The target is a pyrroline-5-carboxylate reductase family protein from Mycobacteriales, possibly a single domain of it.

Target sequence: MTRIAIIGGGKIGEALISGLLQAGHAIRDLVVAEQYQPRAEELIAEYSIRVSTIADAAEGADVIVVAVKPNDVESALTELAKVDLDGDLEQLIVS

Starting nanobody (VHH), numbered sequentially along the chain: EVKLVESGGGLVQPGGSLRLSCAASGSISDFYFVGWYRQTPGKQRDLVADINRRDVPMYGDSVKGRFTISRDNTKNTVYLQMNSLKPEDTAVYYCYGQDKNLVKYWGQGTQVTVSS

Predicted starting complex, target first:
Amino acid sequence: MTRIAIIGGGKIGEALISGLLQAGHAIRDLVVAEQYQPRAEELIAEYSIRVSTIADAAEGADVIVVAVKPNDVESALTELAKVDLDGDLEQLIVS
Amino acid sequence: EVKLVESGGGLVQPGGSLRLSCAASGSISDFYFVGWYRQTPGKQRDLVADINRRDVPMYGDSVKGRFTISRDNTKNTVYLQMNSLKPEDTAVYYCYGQDKNLVKYWGQGTQVTVSS
Repeated sequence: MTRIAIIGGGKIGEALISGLLQAGHAIRDLVVAEQYQPRAEELIAEYSIRVSTIADAAEGADVIVVAVKPNDVESALTELAKVDLDGDLEQLIVS
Repeated sequence: EVKLVESGGGLVQPGGSLRLSCAASGSISDFYFVGWYRQTPGKQRDLVADINRRDVPMYGDSVKGRFTISRDNTKNTVYLQMNSLKPEDTAVYYCYGQDKNLVKYWGQGTQVTVSS
């Protein structure tokens, strides 16, 4: 089972969540990093997806997808750089 | 700061049942998720079950159909009914929660042992 961390819960992040679920990925293998509470609550209500910090979402993930707006990419990558990513990370995708 | 305390663990024979309780020292109604993880020695903690703010449960594949999670927000308590227990369910079971500020809370764990 592949654990996927989705950094950012905006429109791109949500499209990824929806697409992965339709492709048969289990919701329990997905986590989204979204710090804006109203948006996090919408995603939980719609998908029952786990929400966390960037650091917690990235820890132990097999795939990390950076799905934030272009203006936020540097900040997201800075937070990801603080995480001790072990050798189990298979892919890092920046959108 | 919310404190989580588990109870209900113990020794049970295969096919038996146990009910775990997790008492919270404060309100859990605002938590994004509350539930249970379990851990065997040398392995990562695995999700057993949790329940979100809208009372939608999520179960690990190995326990679906055998375990039922519920909560009572007026008592700030989370329950895990475990039926048809198997030796592979032997683990330390941890109550956990995550509030809307993304702070995670963990209990101290309760041992469940399924053995003849």

All structures and binding outcomes here are computed predictions, and none comes from an experiment.

## Design 1: L102I

L102I makes predicted binding much weaker than in the starting design, which remains the running best. L102, in CDR3, rests against target V51, S52 and T53, but with isoleucine the nanobody cannot be placed reliably. Moving the branch closer to the backbone probably spoils a close fit.

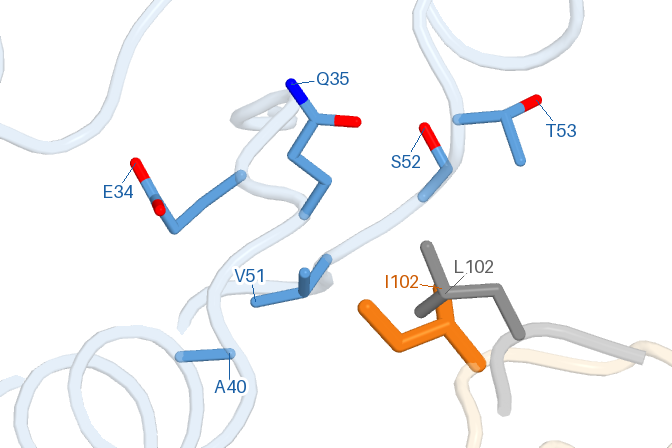
L102I near target Q35, V51, S52 and T53, with the old side chain gray, the new one orange and target residues blue. The close-ups each come from a single predicted structure, whose polar contacts are dashed; the text follows the consensus of the predictions, so the two can differ.

## Design 2: Q98I

With Q98I, predicted binding is stronger, and this becomes the running best. In CDR3, glutamine's hydrogen bond to the target V51 backbone gives way to a glancing contact. Binder D50 also loses its salt bridge to target R50, and binder N52 its hydrogen bond to target S48. These losses do not explain the gain.

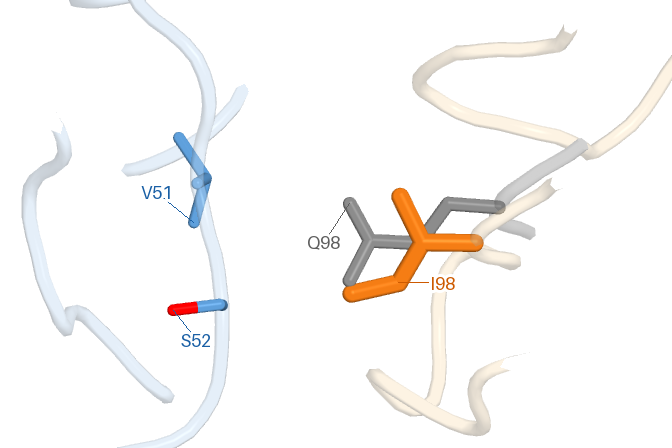
Q98I beside target V51 and S52.

## Design 3: V56P

The calculation disfavors V56P, so valine stays. This CDR2 residue only grazes target S48, and proline makes no lasting contact. Other contacts shift both ways: binder Y32, for instance, gains a hydrogen bond to target E41 but loses touch with A40. Proline may reshape the loop, though the contacts give no clear cause.

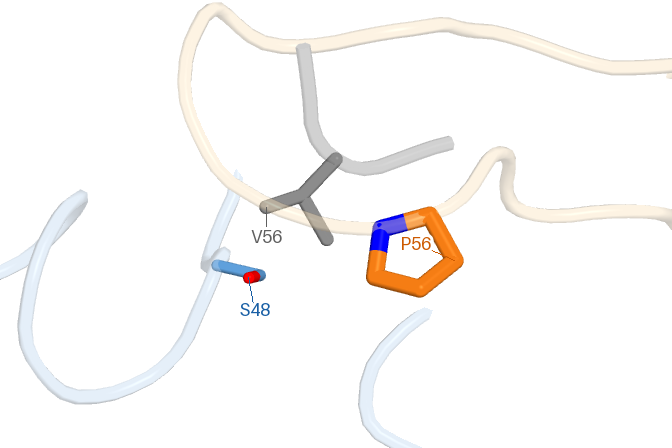
V56P near target S48.

## Design 4: Y32W

Y32W improves predicted binding and joins Q98I in the running best. Tyrosine in CDR1 lies against A40, E41 and I44 on a target helix, and tryptophan extends the contact to Q37. The broader ring probably covers this surface better. Elsewhere, target R50 regains its salt bridge with binder D50 and forms a hydrogen bond with binder Y96, while framework Q44 loses its hydrogen bonds to target R3 and D88.

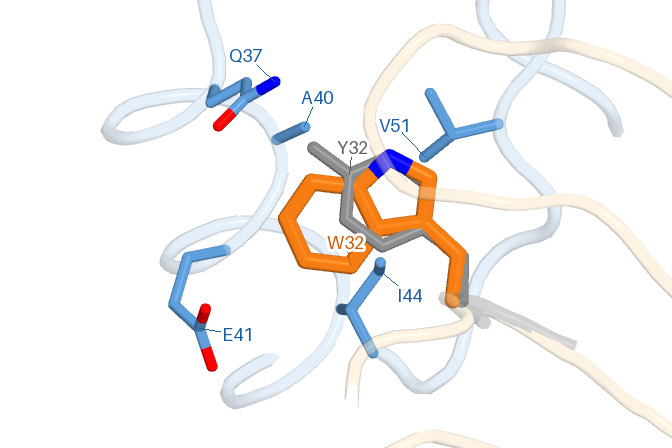
Y32W against target Q37, A40, E41 and I44.

## Design 5: I98T

Predicted binding is essentially unchanged by I98T, and isoleucine is kept. Threonine gives up the faint contact with target V51, which suggests that this contact contributes little. Both residues branch at the beta carbon, so shape may matter more here than polarity.

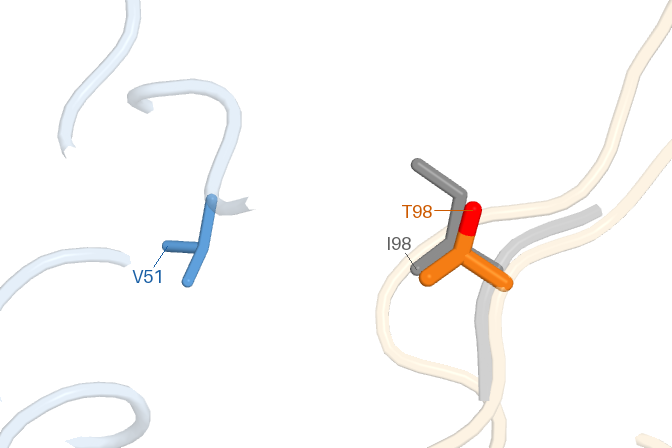
I98T near target V51.

## Design 6: W32T

W32T is expected to hurt badly and is not kept. Tryptophan spans target Q37, A40, E41 and I44, whereas the threonine variant has no dependable modelled complex. A short side chain presumably cannot cover the helix as either aromatic ring does.

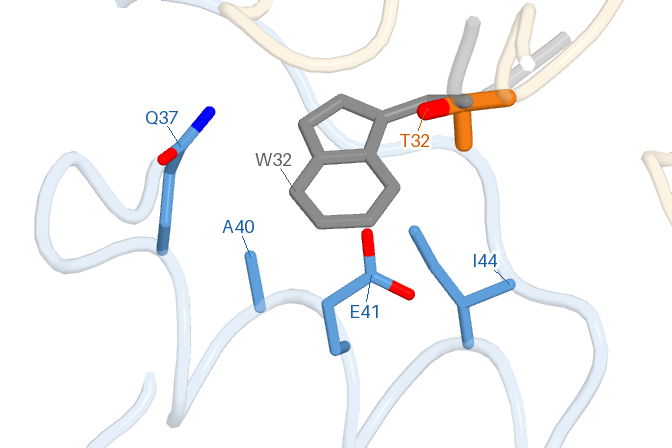
W32T facing target Q37, A40, E41 and I44.

## Design 7: R54F

The calculation favors R54F, which is carried into the running best. Arginine at this CDR2 position touches target A45 without forming a salt bridge. Phenylalanine contacts E41 and I44 as well, on the helix that binder W32 already covers. A flat, nonpolar ring seems better suited to these small or hydrophobic side chains and the aliphatic part of the glutamate.

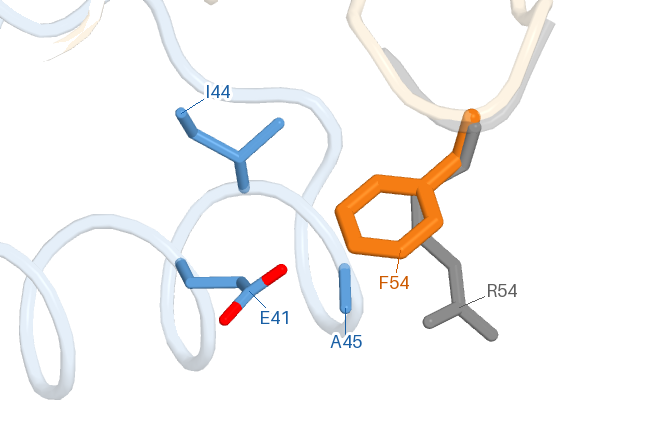
R54F against target E41, I44 and A45.

## Design 8: R53M

Predicted binding is reduced with R53M, so arginine stays. Methionine still touches target E41 but cannot make arginine's salt bridge, and binder L102 loses a contact with target Q35. Unlike its CDR2 neighbor at 54, this position appears to make use of its positive charge.

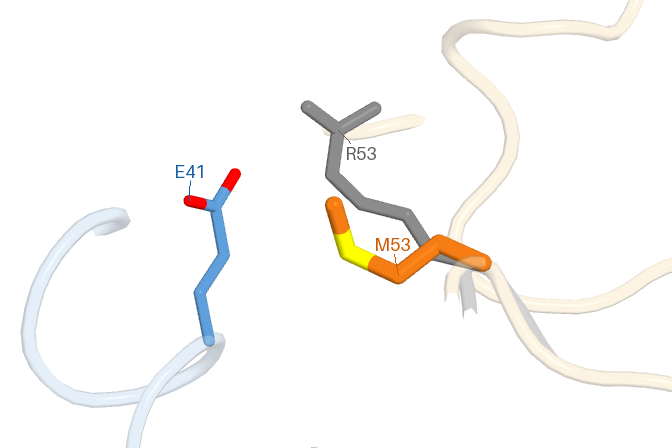
R53M beside target E41.

## Design 9: N101L

N101L leaves predicted binding about where it was and is not adopted. The CDR3 asparagine hydrogen-bonds to target Q37, which leucine merely brushes. That bond may be worth little, as is common where water can take its place.

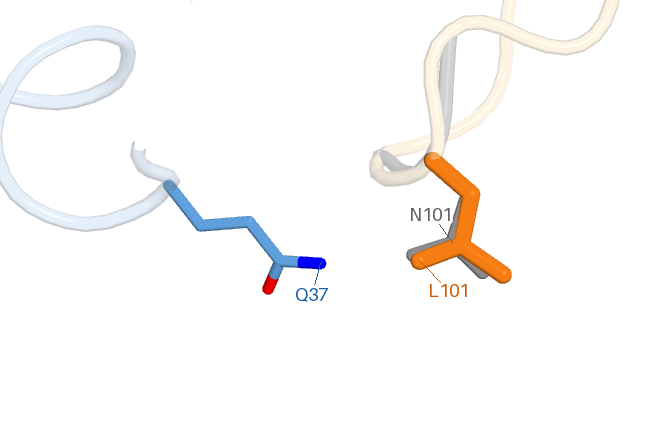
N101L near target Q37.

## Design 10: N52Y

N52Y is strongly disfavored by the calculation and is dropped. N52, in CDR2, sits against target I44, and with tyrosine no trustworthy binding arrangement emerges. The site may be unable to accommodate a large, mostly nonpolar side chain.

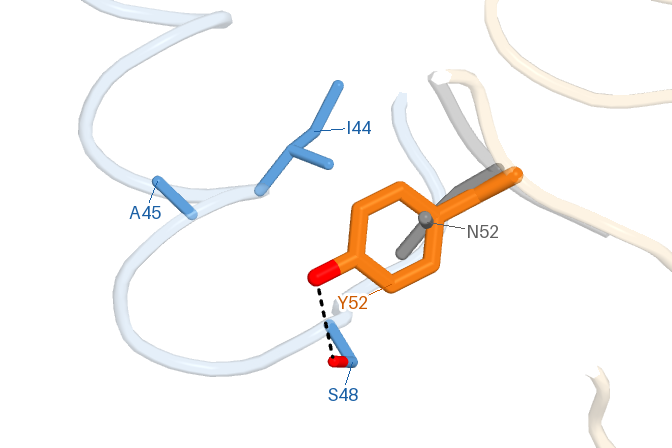
N52Y near target I44, A45 and S48.

## Design 11: L102I

On the current running best, L102I again gives much weaker predicted binding, and leucine stays. This time the complex can be modelled: isoleucine keeps target Q35, S52 and T53 but loses V51, and binder K104 loses its contact with target D56. Leucine's more distant branch probably provides the reach needed to meet V51.

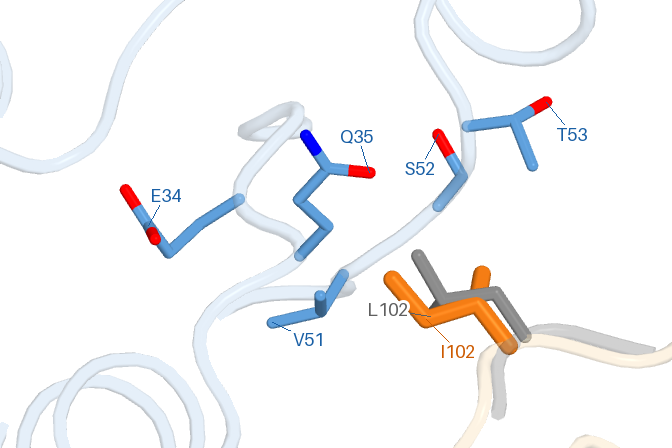
L102I among target E34, Q35, V51, S52 and T53.

## Design 12: Y59F

Y59F makes no appreciable difference to predicted binding, and the running best stands. Either ring at this CDR2 position only skims target R28, so the tyrosine hydroxyl seems to do little for the interface.

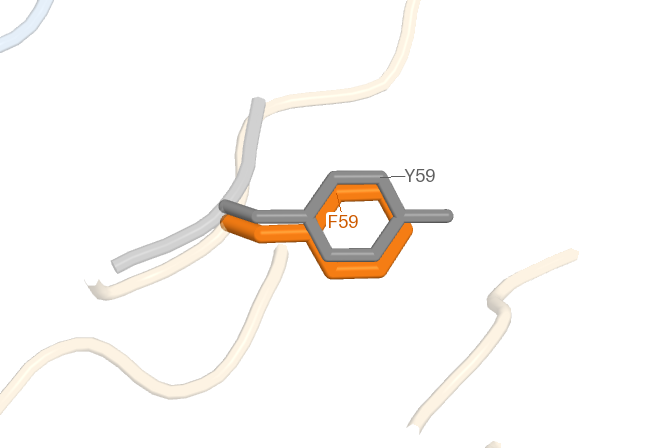
Y59F, with no target residue close enough to be drawn.

## Design 13: N52L

Predicted binding is greatly reduced by N52L, which is discarded. Asparagine contacts target I44, yet leucine, a natural partner for isoleucine, leaves the nanobody's placement uncertain. Together with tyrosine, this suggests that the position needs asparagine's compactness or its polar amide, perhaps to support the CDR2 loop.

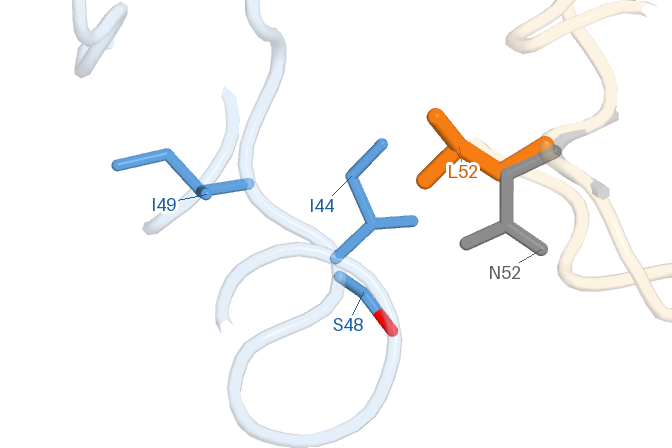
N52L laid onto the earlier design's pose, near target I44, S48 and I49.

## Design 14: K100R

With K100R, predicted binding holds about level, so lysine is retained. The CDR3 lysine lies against target Q37 and hydrogen-bonds to it through its own backbone. Arginine keeps that bond and adds a side-chain hydrogen bond to Q37 and a salt bridge to target E41. The additions may bring little because binder R53 already pairs with E41.

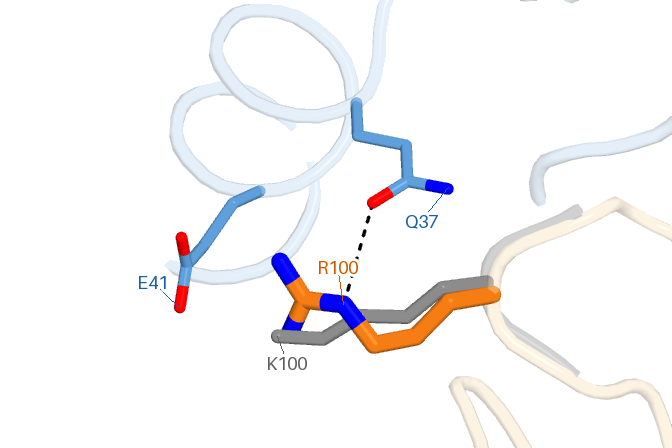
K100R beside target Q37 and E41.

## Design 15: I98P

I98P is expected to hurt severely and is not carried forward. Isoleucine has only marginal contact with target V51, but proline leaves no credible modelled complex. Since threonine loses that contact harmlessly, the likelier cause is the backbone: proline removes an amide hydrogen and restricts the conformations open to CDR3.

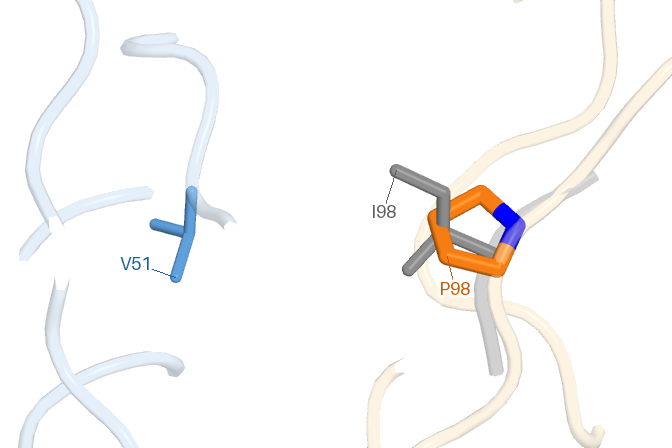
I98P laid onto the earlier design's pose, near target V51.

## Design 16: Y96N

Y96N is roughly neutral for predicted binding, and tyrosine remains. In the running best, Y96 at the base of CDR3 has only a slight contact with target R50, and asparagine has no persistent one. The hydrogen bond seen there earlier is therefore unlikely to be an anchor.

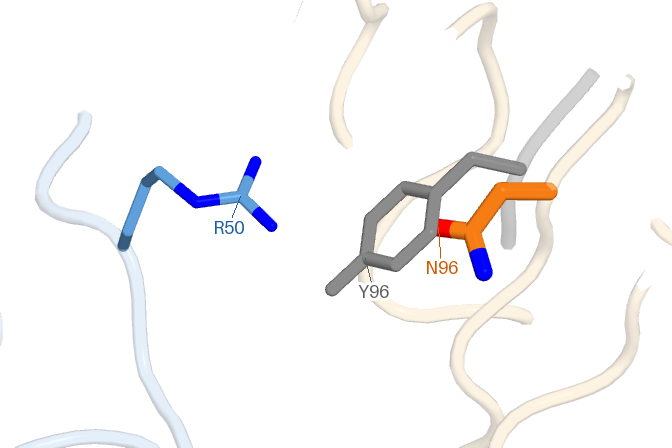
Y96N near target R50.

## Design 17: L102R

Predicted binding is far weaker with L102R, and the running best is unaltered. Leucine nestles among target Q35, V51, S52 and T53, while the arginine variant cannot be positioned with confidence. Its length and charge probably both suit the site poorly, given that even isoleucine is not tolerated.

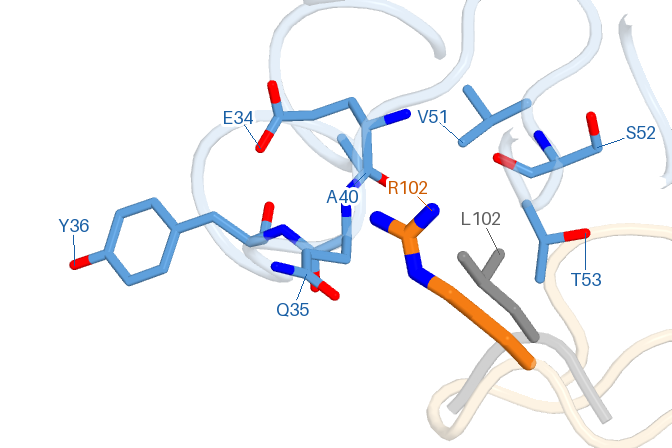
L102R laid onto the earlier design's pose, near target E34, Q35, V51, S52 and T53.

## Design 18: D50W

The calculation heavily disfavors D50W, so aspartate is kept. Binder D50, in CDR2, forms a salt bridge with target R50, and tryptophan yields no reliable complex. The substitution removes the charge and adds bulk at once. Crowding may be the larger problem, since Q98I was favored despite losing this salt bridge.

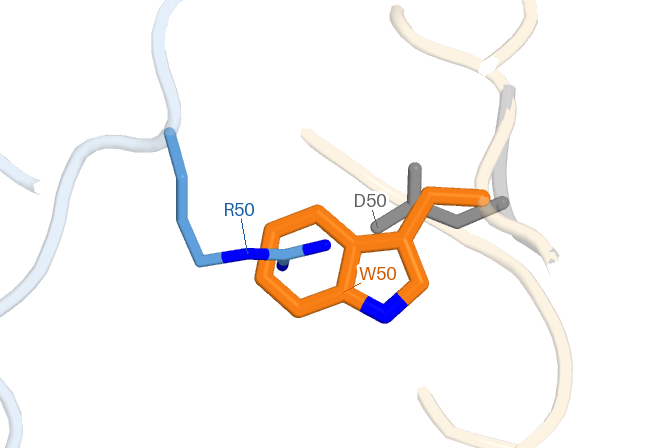
D50W laid onto the earlier design's pose, beside target R50.

## Design 19: I98V

Predicted binding stays much the same with I98V, and isoleucine remains. Valine, like threonine, loses the light contact with target V51. All three beta-branched residues perform alike, which suggests that they help by supporting the backbone shape of CDR3.

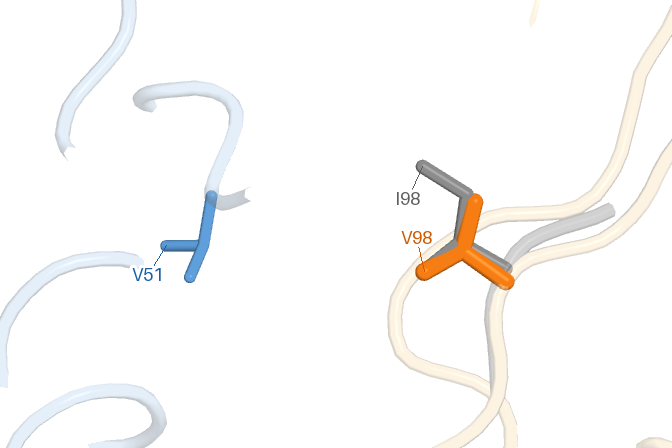
I98V near target V51.

## What this target wants from a binder

The best design overall is Y32W/R54F/Q98I, with a confidently modelled interface and much stronger predicted binding than the start.

Final sequence: EVKLVESGGGLVQPGGSLRLSCAASGSISDFWFVGWYRQTPGKQRDLVADINRFDVPMYGDSVKGRFTISRDNTKNTVYLQMNSLKPEDTAVYYCYGIDKNLVKYWGQGTQVTVSS

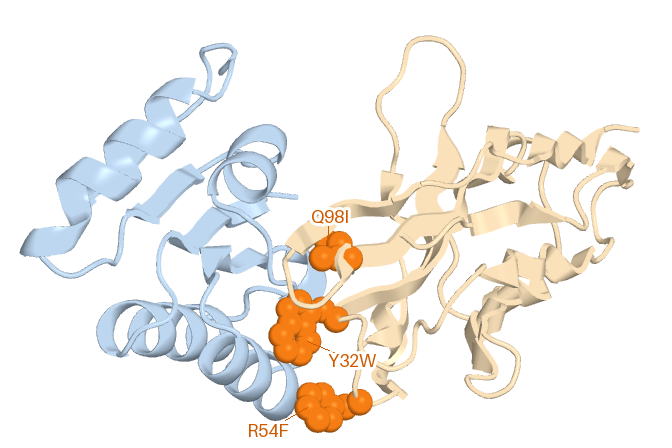
The final complex, with the target pale blue, the binder pale orange and the side chains that differ from the start as orange spheres.

The predictions favor broad aromatic side chains against the target helix from Q37 to A45, with tryptophan at binder position 32 and phenylalanine at 54. They also favor arginine at 53 to pair with target E41, asparagine at 52 against target I44, and aspartate at 50 opposite target R50. In CDR3, they call for leucine at 102 against target Q35 and V51 to T53, and a beta-branched residue at 98.

Other binder residues contribute contacts but were never varied. F33 lies against target I44, I49, R50 and V51, M58 and D61 meet target R28, and K104 forms a salt bridge with target D56. Binder positions 59, 96, 100 and 101 each tolerate the substitution tried, without a predicted gain.

The calculations argue against a small residue at 32, loss of the charge at 53, larger nonpolar residues at 50 or 52, isoleucine or arginine at 102, and proline at 56 or 98. On the whole, they reward covering the helix and preserving close fits more than adding polar contacts.